# Designing a minibinder against N-alpha-acetyltransferase 60

The target is N-alpha-acetyltransferase 60 from an Alphaproteobacteria bacterium.

Target sequence: MTRTSVRVEPATIASKDLLAALHGEIFTSEEQVWNAGSFANLMAMPGMLAWLAVDIQADEDLPVGLALTRFSGDEGEIMTIGVVPTARRGGVAAGLLGEITDHADRSDAGLFLEVAAENDPAIQLYLAHDFTEVGRRKNYYKRRNGDRVDALVLKRNPSGS

Starting binder sequence: MTEAEKLKAKYEQLVKDIKEFLKETPVPDKYHRQFKKLKSKFDKKLKEYEKGPSEYKFRVLEYLYENIDYFYNKLRADNQ

Every structure here is a prediction, and effects on binding are computed from the modelled interfaces rather than measured.

## The target's helical patch and acidic loop

Trial 1 combines Lys19Glu in binder helix 1 with Tyr56Glu in helix 3, and ranks far worse than the start. Lys19 has no steady partner, but Tyr56 lies against target Leu22, Glu25 and Val84 and hydrogen-bonds to the backbone of target Pro63. The variant has no reliable docking, plausibly because a carboxylate replaces a ring on a partly hydrophobic surface that already carries an acid.

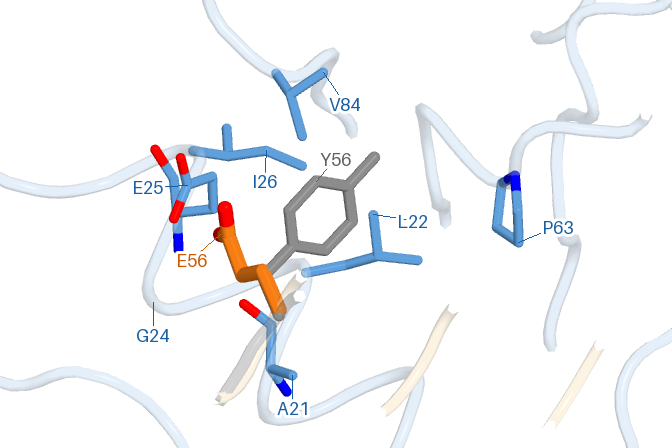
Tyr56Glu laid onto the earlier pose near target Leu22, Glu25, Pro63 and Val84, with the old side chain gray, the new one orange and target residues blue. Here and below, any dashes link polar atoms that lie close in one sampled model; some don't hold up in repeat predictions, and the text doesn't count them.

In trial 2, Lys41Val, Lys44Gln, Arg59Val and Tyr63Glu are together predicted to be very harmful. The lysines, on binder helix 2, form salt bridges to Asp61 and Glu60 in the target's acidic loop. On helix 3, Arg59 pairs with target Asp17, while Tyr63 covers target Leu18 and Pro63 and hydrogen-bonds to Arg7 and Glu9 on a target strand. No credible complex remains, perhaps because so much complementary charge disappears at once.

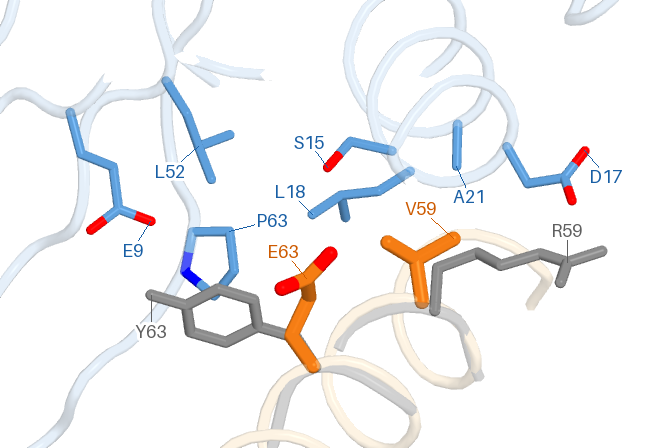
Tyr63Glu and Arg59Val laid onto the earlier pose, with target Glu9, Asp17, Leu18 and Pro63.

Trial 3 makes the single mutation Lys41Tyr, which ranks better and becomes the incumbent. The lysine's salt bridge to target Asp61 and hydrogen bond to the Asp59 backbone give way to a tyrosine that rests against target Glu60 and Asp61 and bonds to their backbone. Binder Leu64 loses its packing against the loop. Position 41 apparently can do without a charge if it fits the loop well.

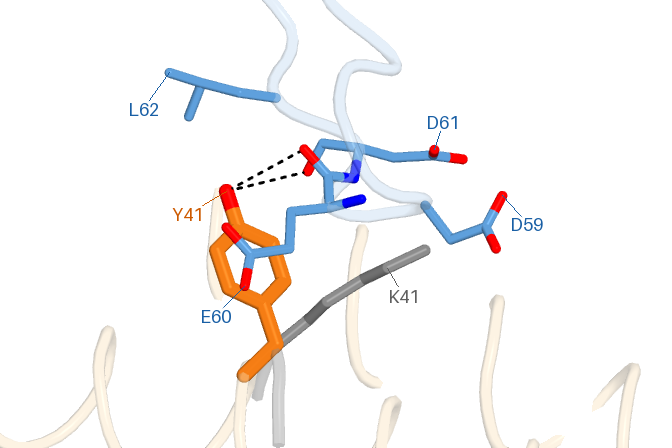
Lys41Tyr beside target Asp59, Glu60, Asp61 and Leu62.

Tyr41His and Arg59Phe, in trial 4, rank far worse than the incumbent. The binder can no longer be placed with confidence. Histidine may be too short to reach the loop backbone as tyrosine does. Phenylalanine could in principle cover target Leu18 and Ala21, as the arginine does, but cannot pair with target Asp17.

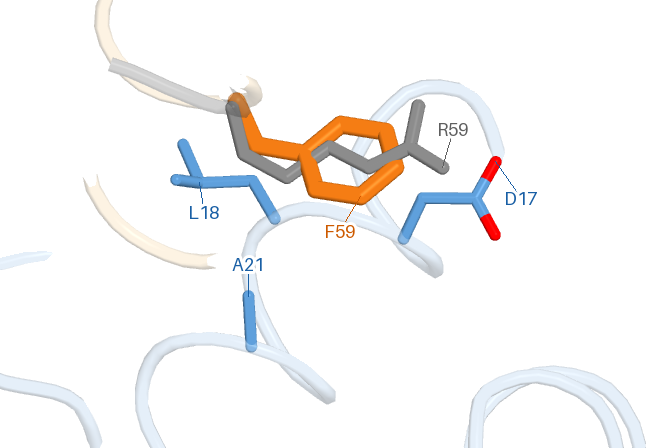
Arg59Phe with target Asp17, Leu18 and Ala21.

Trial 5 pairs Arg59Phe with Lys44Ile and is predicted to be very harmful. Once more there is no dependable pose. Binder Lys44 only grazes target Glu60 in the incumbent, so suspicion falls on the mutation shared with trial 4 and its loss of the salt bridge to target Asp17, although neither trial isolates it.

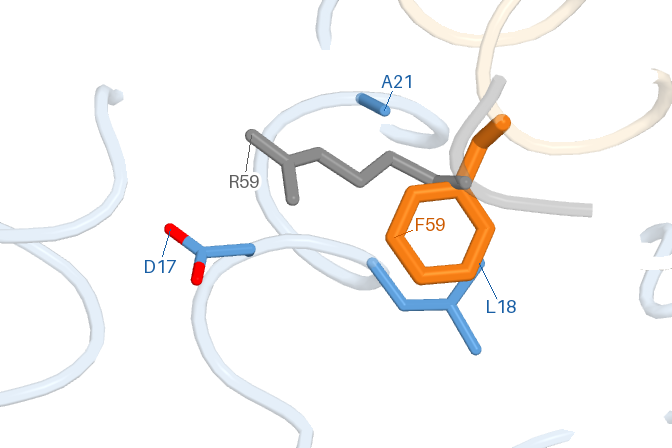
Target Asp17, Leu18 and Ala21 around the binder's Arg59Phe mutation.

Trial 6 brings Pro28Asp, Tyr41Arg, Lys45Arg and Leu64Ala, a set that is predicted to be helpful and is carried forward. Arg41 bonds to the backbone of target Asp59 and pairs with Asp61. Where Lys45 only brushed target Leu62, Arg45 lies against it and holds target Glu60 through both a salt bridge and a backbone hydrogen bond. Asp28, in a binder loop, and Ala64 make no steady contact, but binder Lys37 now meets target Asp59 and binder Asn67 bonds to target Asp61. Arginine's reach and broad hydrogen-bonding head probably suit this loop, though the credit belongs to the whole set.

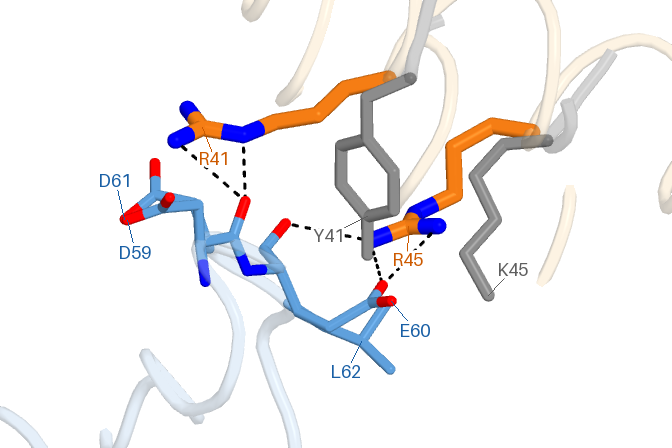
Tyr41Arg and Lys45Arg with target Asp59, Glu60, Asp61 and Leu62.

With Lys37Ala, Arg45Lys, Arg59Glu and Tyr63Ala, trial 7 ranks far worse. The mutations remove the salt bridge to target Asp59, shorten the side chain facing target Glu60, set an acid opposite target Asp17 and strip the ring from target Leu18 and Pro63. Any of these could contribute to the lack of a convincing complex.

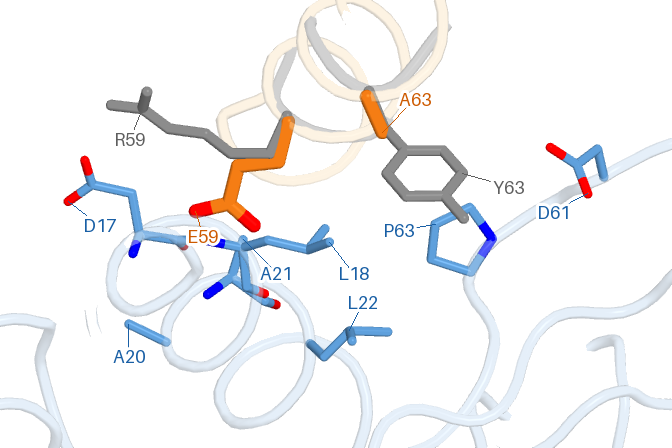
Tyr63Ala and Arg59Glu laid onto the earlier pose, near target Asp17, Leu18, Ala21 and Pro63.

Trial 8 tries Glu20Lys, Asp28Ala, Arg45Lys and Ala64Leu, and ranks worse. Binder positions 20 and 28 have no steady partner before or after. Lys45 keeps the salt bridge to target Glu60 but loses the backbone bond and the contact with Leu62. Leu64 meets target Asp61 again and binder Tyr63 regains its bond to target Glu9, without making up the difference. This suggests that Arg45 offers more than charge.

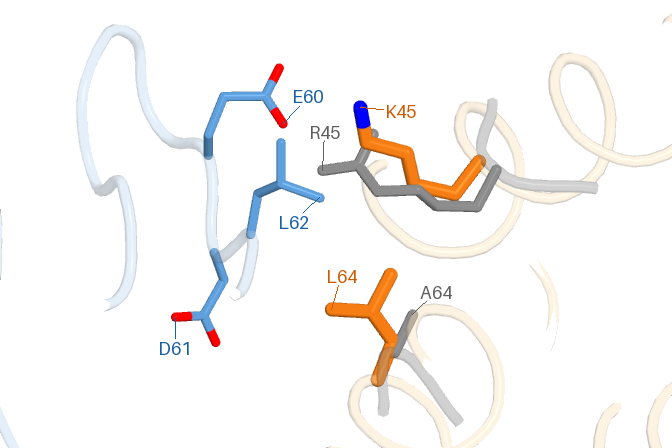
Arg45Lys and Ala64Leu beside target Glu60, Asp61 and Leu62.

## Binder helix 3 and its neighbours

In trial 9, the combination of Arg41Lys, Arg45Lys, Tyr56Ser and Lys57Val is predicted to be very harmful. The model finds no trustworthy pose, even though the charges facing the loop are conserved and Lys57 has no steady contact to lose. Serine is a likely culprit, being too small to span target Leu22, Glu25 and Val84, but losing the arginines may add to the cost.

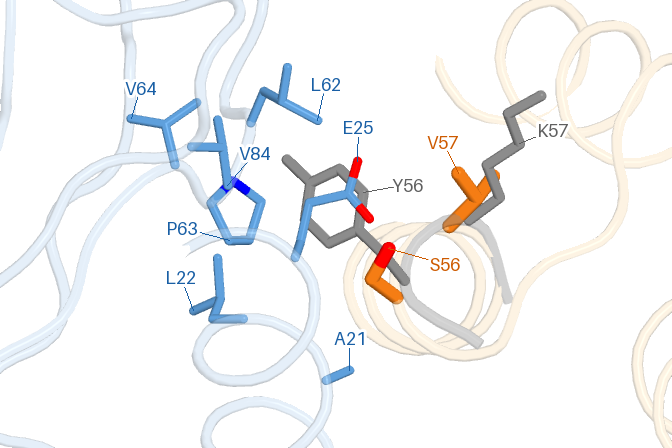
Tyr56Ser and Lys57Val laid onto the earlier pose, with target Leu22, Glu25, Pro63 and Val84.

Arg59Val with Tyr63Ile ranks worse in trial 10. Valine loses the salt bridge to target Asp17 and scarcely reaches Leu18 and Ala21. Isoleucine keeps target Pro63 and picks up Glu60, but gives up Leu18 and the bond to Arg7. The binder shifts, its Ser54 finding target Glu25 and its Arg41 pairing with target Glu60 as contacts with Asp59 fall away. These short, branched side chains seem unable to hold helix 3 in its former place.

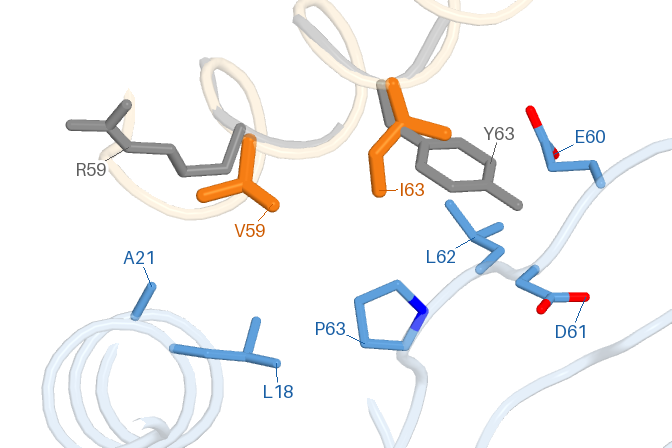
Tyr63Ile and Arg59Val, with the old binder laid onto the new pose, near target Leu18, Ala21, Glu60 and Pro63.

Trial 11, Glu55Phe alone, is predicted to be harmful. Either side chain only skims target Ala21, so the ring gains no new packing, and the contacts do not explain the decline.

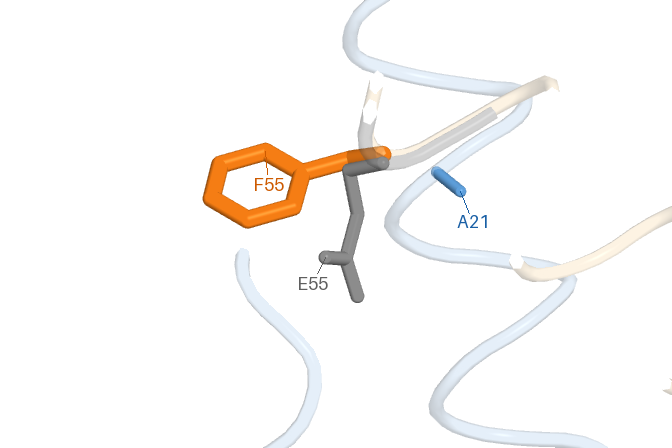
Glu55Phe beside target Ala21.

Trial 12 introduces Tyr56Met and Val60Lys and ranks far worse. Methionine touches target Ala21 and Leu22 but loses Glu25, Val84 and the bond to the Pro63 backbone. Binder Val60 sits against target Leu62 and Pro63, whereas lysine keeps only Leu62. Binder Arg45 also loses its salt bridge, and Tyr63 trades target Arg7 for Glu9. Both mutations withdraw from target Pro63, which may loosen the centre of the interface.

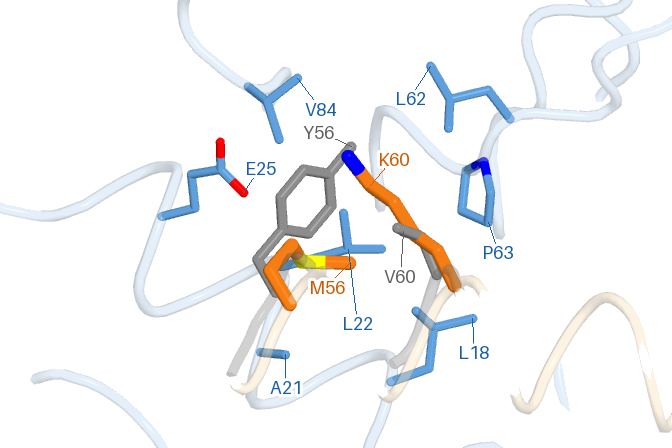
Tyr56Met and Val60Lys among target Leu22, Glu25, Leu62, Pro63 and Val84.

The truncations Arg41Ala and Tyr56Ala, in trial 13, are predicted to be very harmful. Ala41 hardly reaches the acidic loop, and binder Lys37 loses its salt bridge there. Ala56 retains only target Glu25. Binder Tyr63 gains contacts with target Glu9 and Val54, but these appear a poor exchange for weakening both helices' hold.

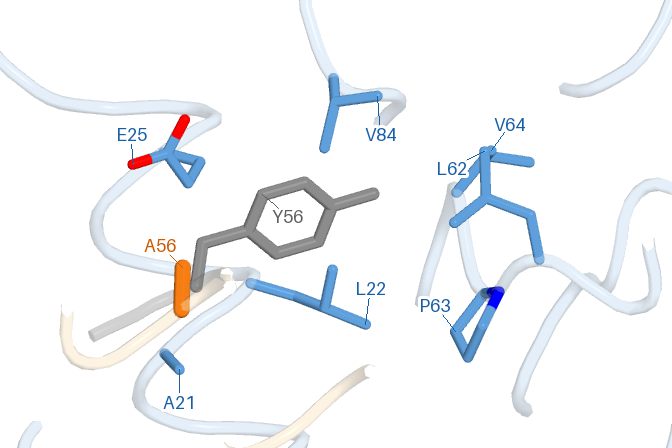
Tyr56Ala with target Leu22, Glu25, Pro63 and Val84.

Trial 14, with Arg41Val, Arg45Met, Glu55Asp and Tyr56Phe, ranks far worse. No reliable docking emerges. Valine and methionine cannot form salt bridges with the loop, while Glu55 has little contact to lose. Phenylalanine keeps the ring but lacks the hydroxyl that presumably bonds to target Pro63, a loss that cannot be weighed separately here.

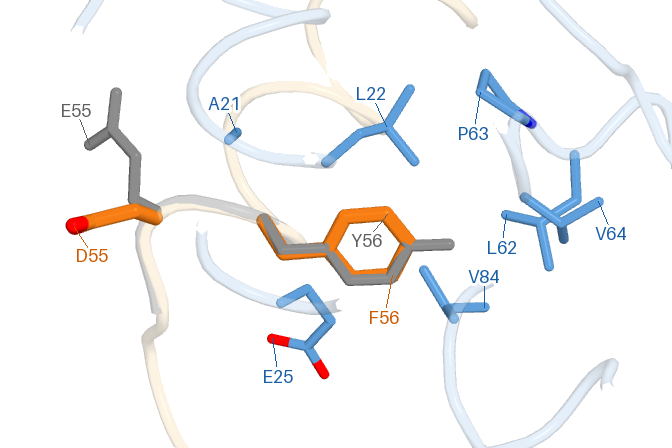
Tyr56Phe and Glu55Asp laid onto the earlier pose, near target Ala21, Leu22, Glu25 and Pro63.

## The loop-facing side and the body of the binder

Lys19Gln, Arg41Lys, Lys51Ala and Ala64Leu make up trial 15, which ranks worse. Binder positions 19 and 51 stay out of steady contact, and Lys41 reproduces the arginine's bonds to target Asp59 and Asp61. Leu64 just brushes target Asp61, while binder Asn67 loses its bond to that residue and Arg45 its bond to the target Glu60 backbone. The cost may therefore be indirect, through how the loop seats against the binder.

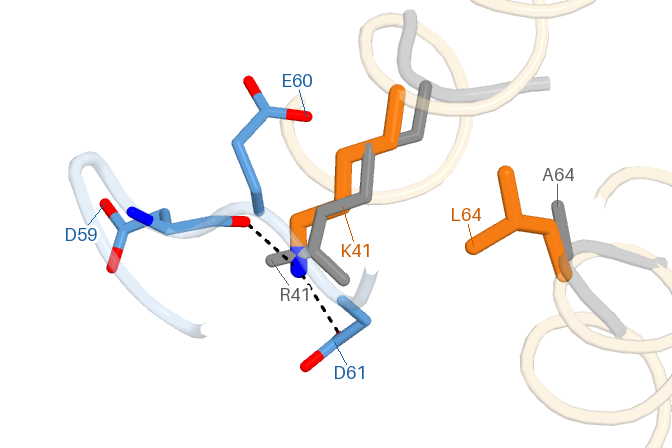
Arg41Lys and Ala64Leu with target Asp59, Glu60 and Asp61.

In trial 16, Tyr11Asn in binder helix 1 and Leu38His in helix 2 are predicted to be helpful, and the variant becomes the incumbent. Neither position makes a steady contact with the target before or after, so the contacts offer no explanation. An adjustment in how the binder's helices sit together is possible, but only a guess.

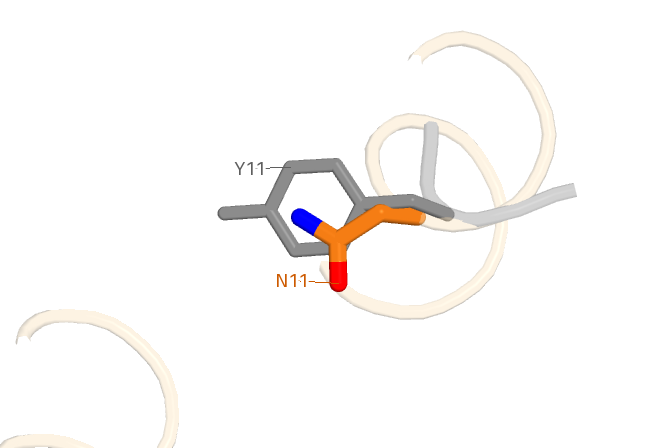
Tyr11Asn, with no target residue close enough to be drawn.

## Around target Leu22 and Pro63

Trial 17 makes Tyr56Asn on its own and ranks far worse than the incumbent. Asparagine can form hydrogen bonds, but probably lacks both the reach to the target Pro63 backbone and the surface to cover Leu22 and Val84. This one mutation is enough to leave the binder without a credible placement, which supports the suspicion that losing Tyr56 mattered in the earlier combinations.

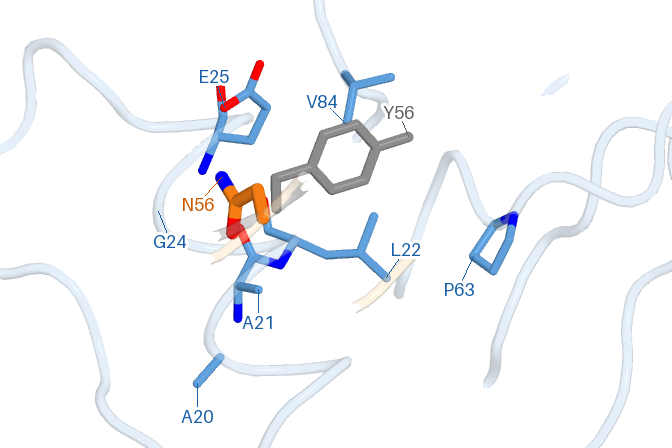
Tyr56Asn laid onto the earlier pose, with target Leu22, Glu25, Pro63 and Val84.

Trial 18 combines Arg41Tyr, Arg59Glu, Val60Leu and Tyr63Phe and is predicted to be very harmful. The pose is again unreliable. Tyrosine was acceptable at binder position 41 in trial 3, and Tyr63 now only rests against target Leu18 and Pro63, a job phenylalanine might do. Repulsion between binder Glu59 and target Asp17 is thus the likeliest cause, although the larger Leu60 could also crowd target Leu62 and Pro63.

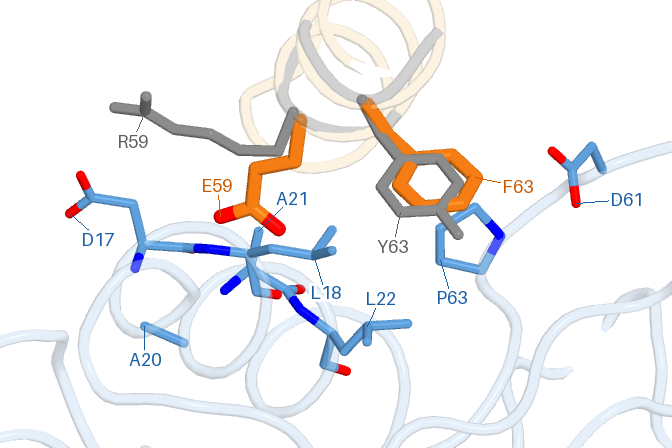
Tyr63Phe and Arg59Glu laid onto the earlier pose, near target Asp17, Leu18, Ala21 and Pro63.

## The whole interface

The best design is that of trial 16, which ranks far better than the start and has a confidently predicted interface. It carries Tyr11Asn, Pro28Asp, Leu38His, Lys41Arg, Lys45Arg and Leu64Ala.

Final binder sequence: MTEAEKLKAKNEQLVKDIKEFLKETPVDDKYHRQFKKHKSRFDKRLKEYEKGPSEYKFRVLEYAYENIDYFYNKLRADNQ

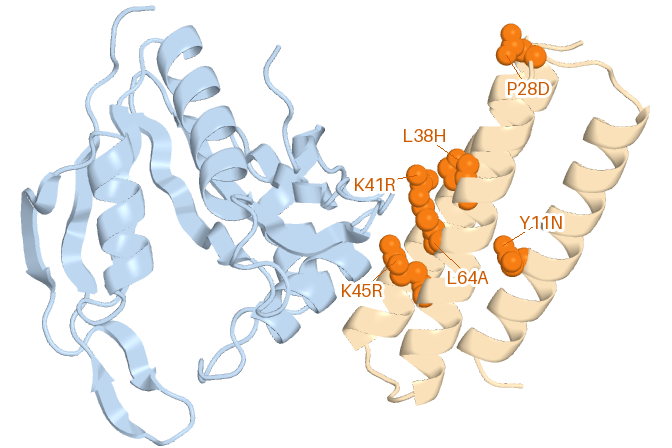
The final complex, with the target pale blue, the binder pale orange and the side chains that differ from the start as orange spheres.

On binder helix 3, the predictions favor tyrosine at 56, covering target Leu22, Glu25 and Val84 while bonding to the Pro63 backbone. They also favor arginine at 59 opposite target Asp17, a compact hydrophobic valine at 60 against target Leu62 and Pro63, and a tyrosine ring at 63 over target Leu18 and Pro63, though these three preferences rest on combined mutations.

Facing the target's Asp59, Glu60 and Asp61, they favor a basic helix 2 that engages the backbone as well as the carboxylates. Arginines at 41 and 45 do this alongside Lys37 and Lys44, with a small Ala64 and a hydrogen-bonding Asn67 nearby on helix 3. Tyrosine also ranks above lysine at 41.

The mutations to avoid, by these predictions, are replacing Tyr56, putting an acidic or hydrophobic side chain at 59, removing the ring at 63, placing phenylalanine at 55, and trading the long polar side chains at 41 and 45 for aliphatic ones.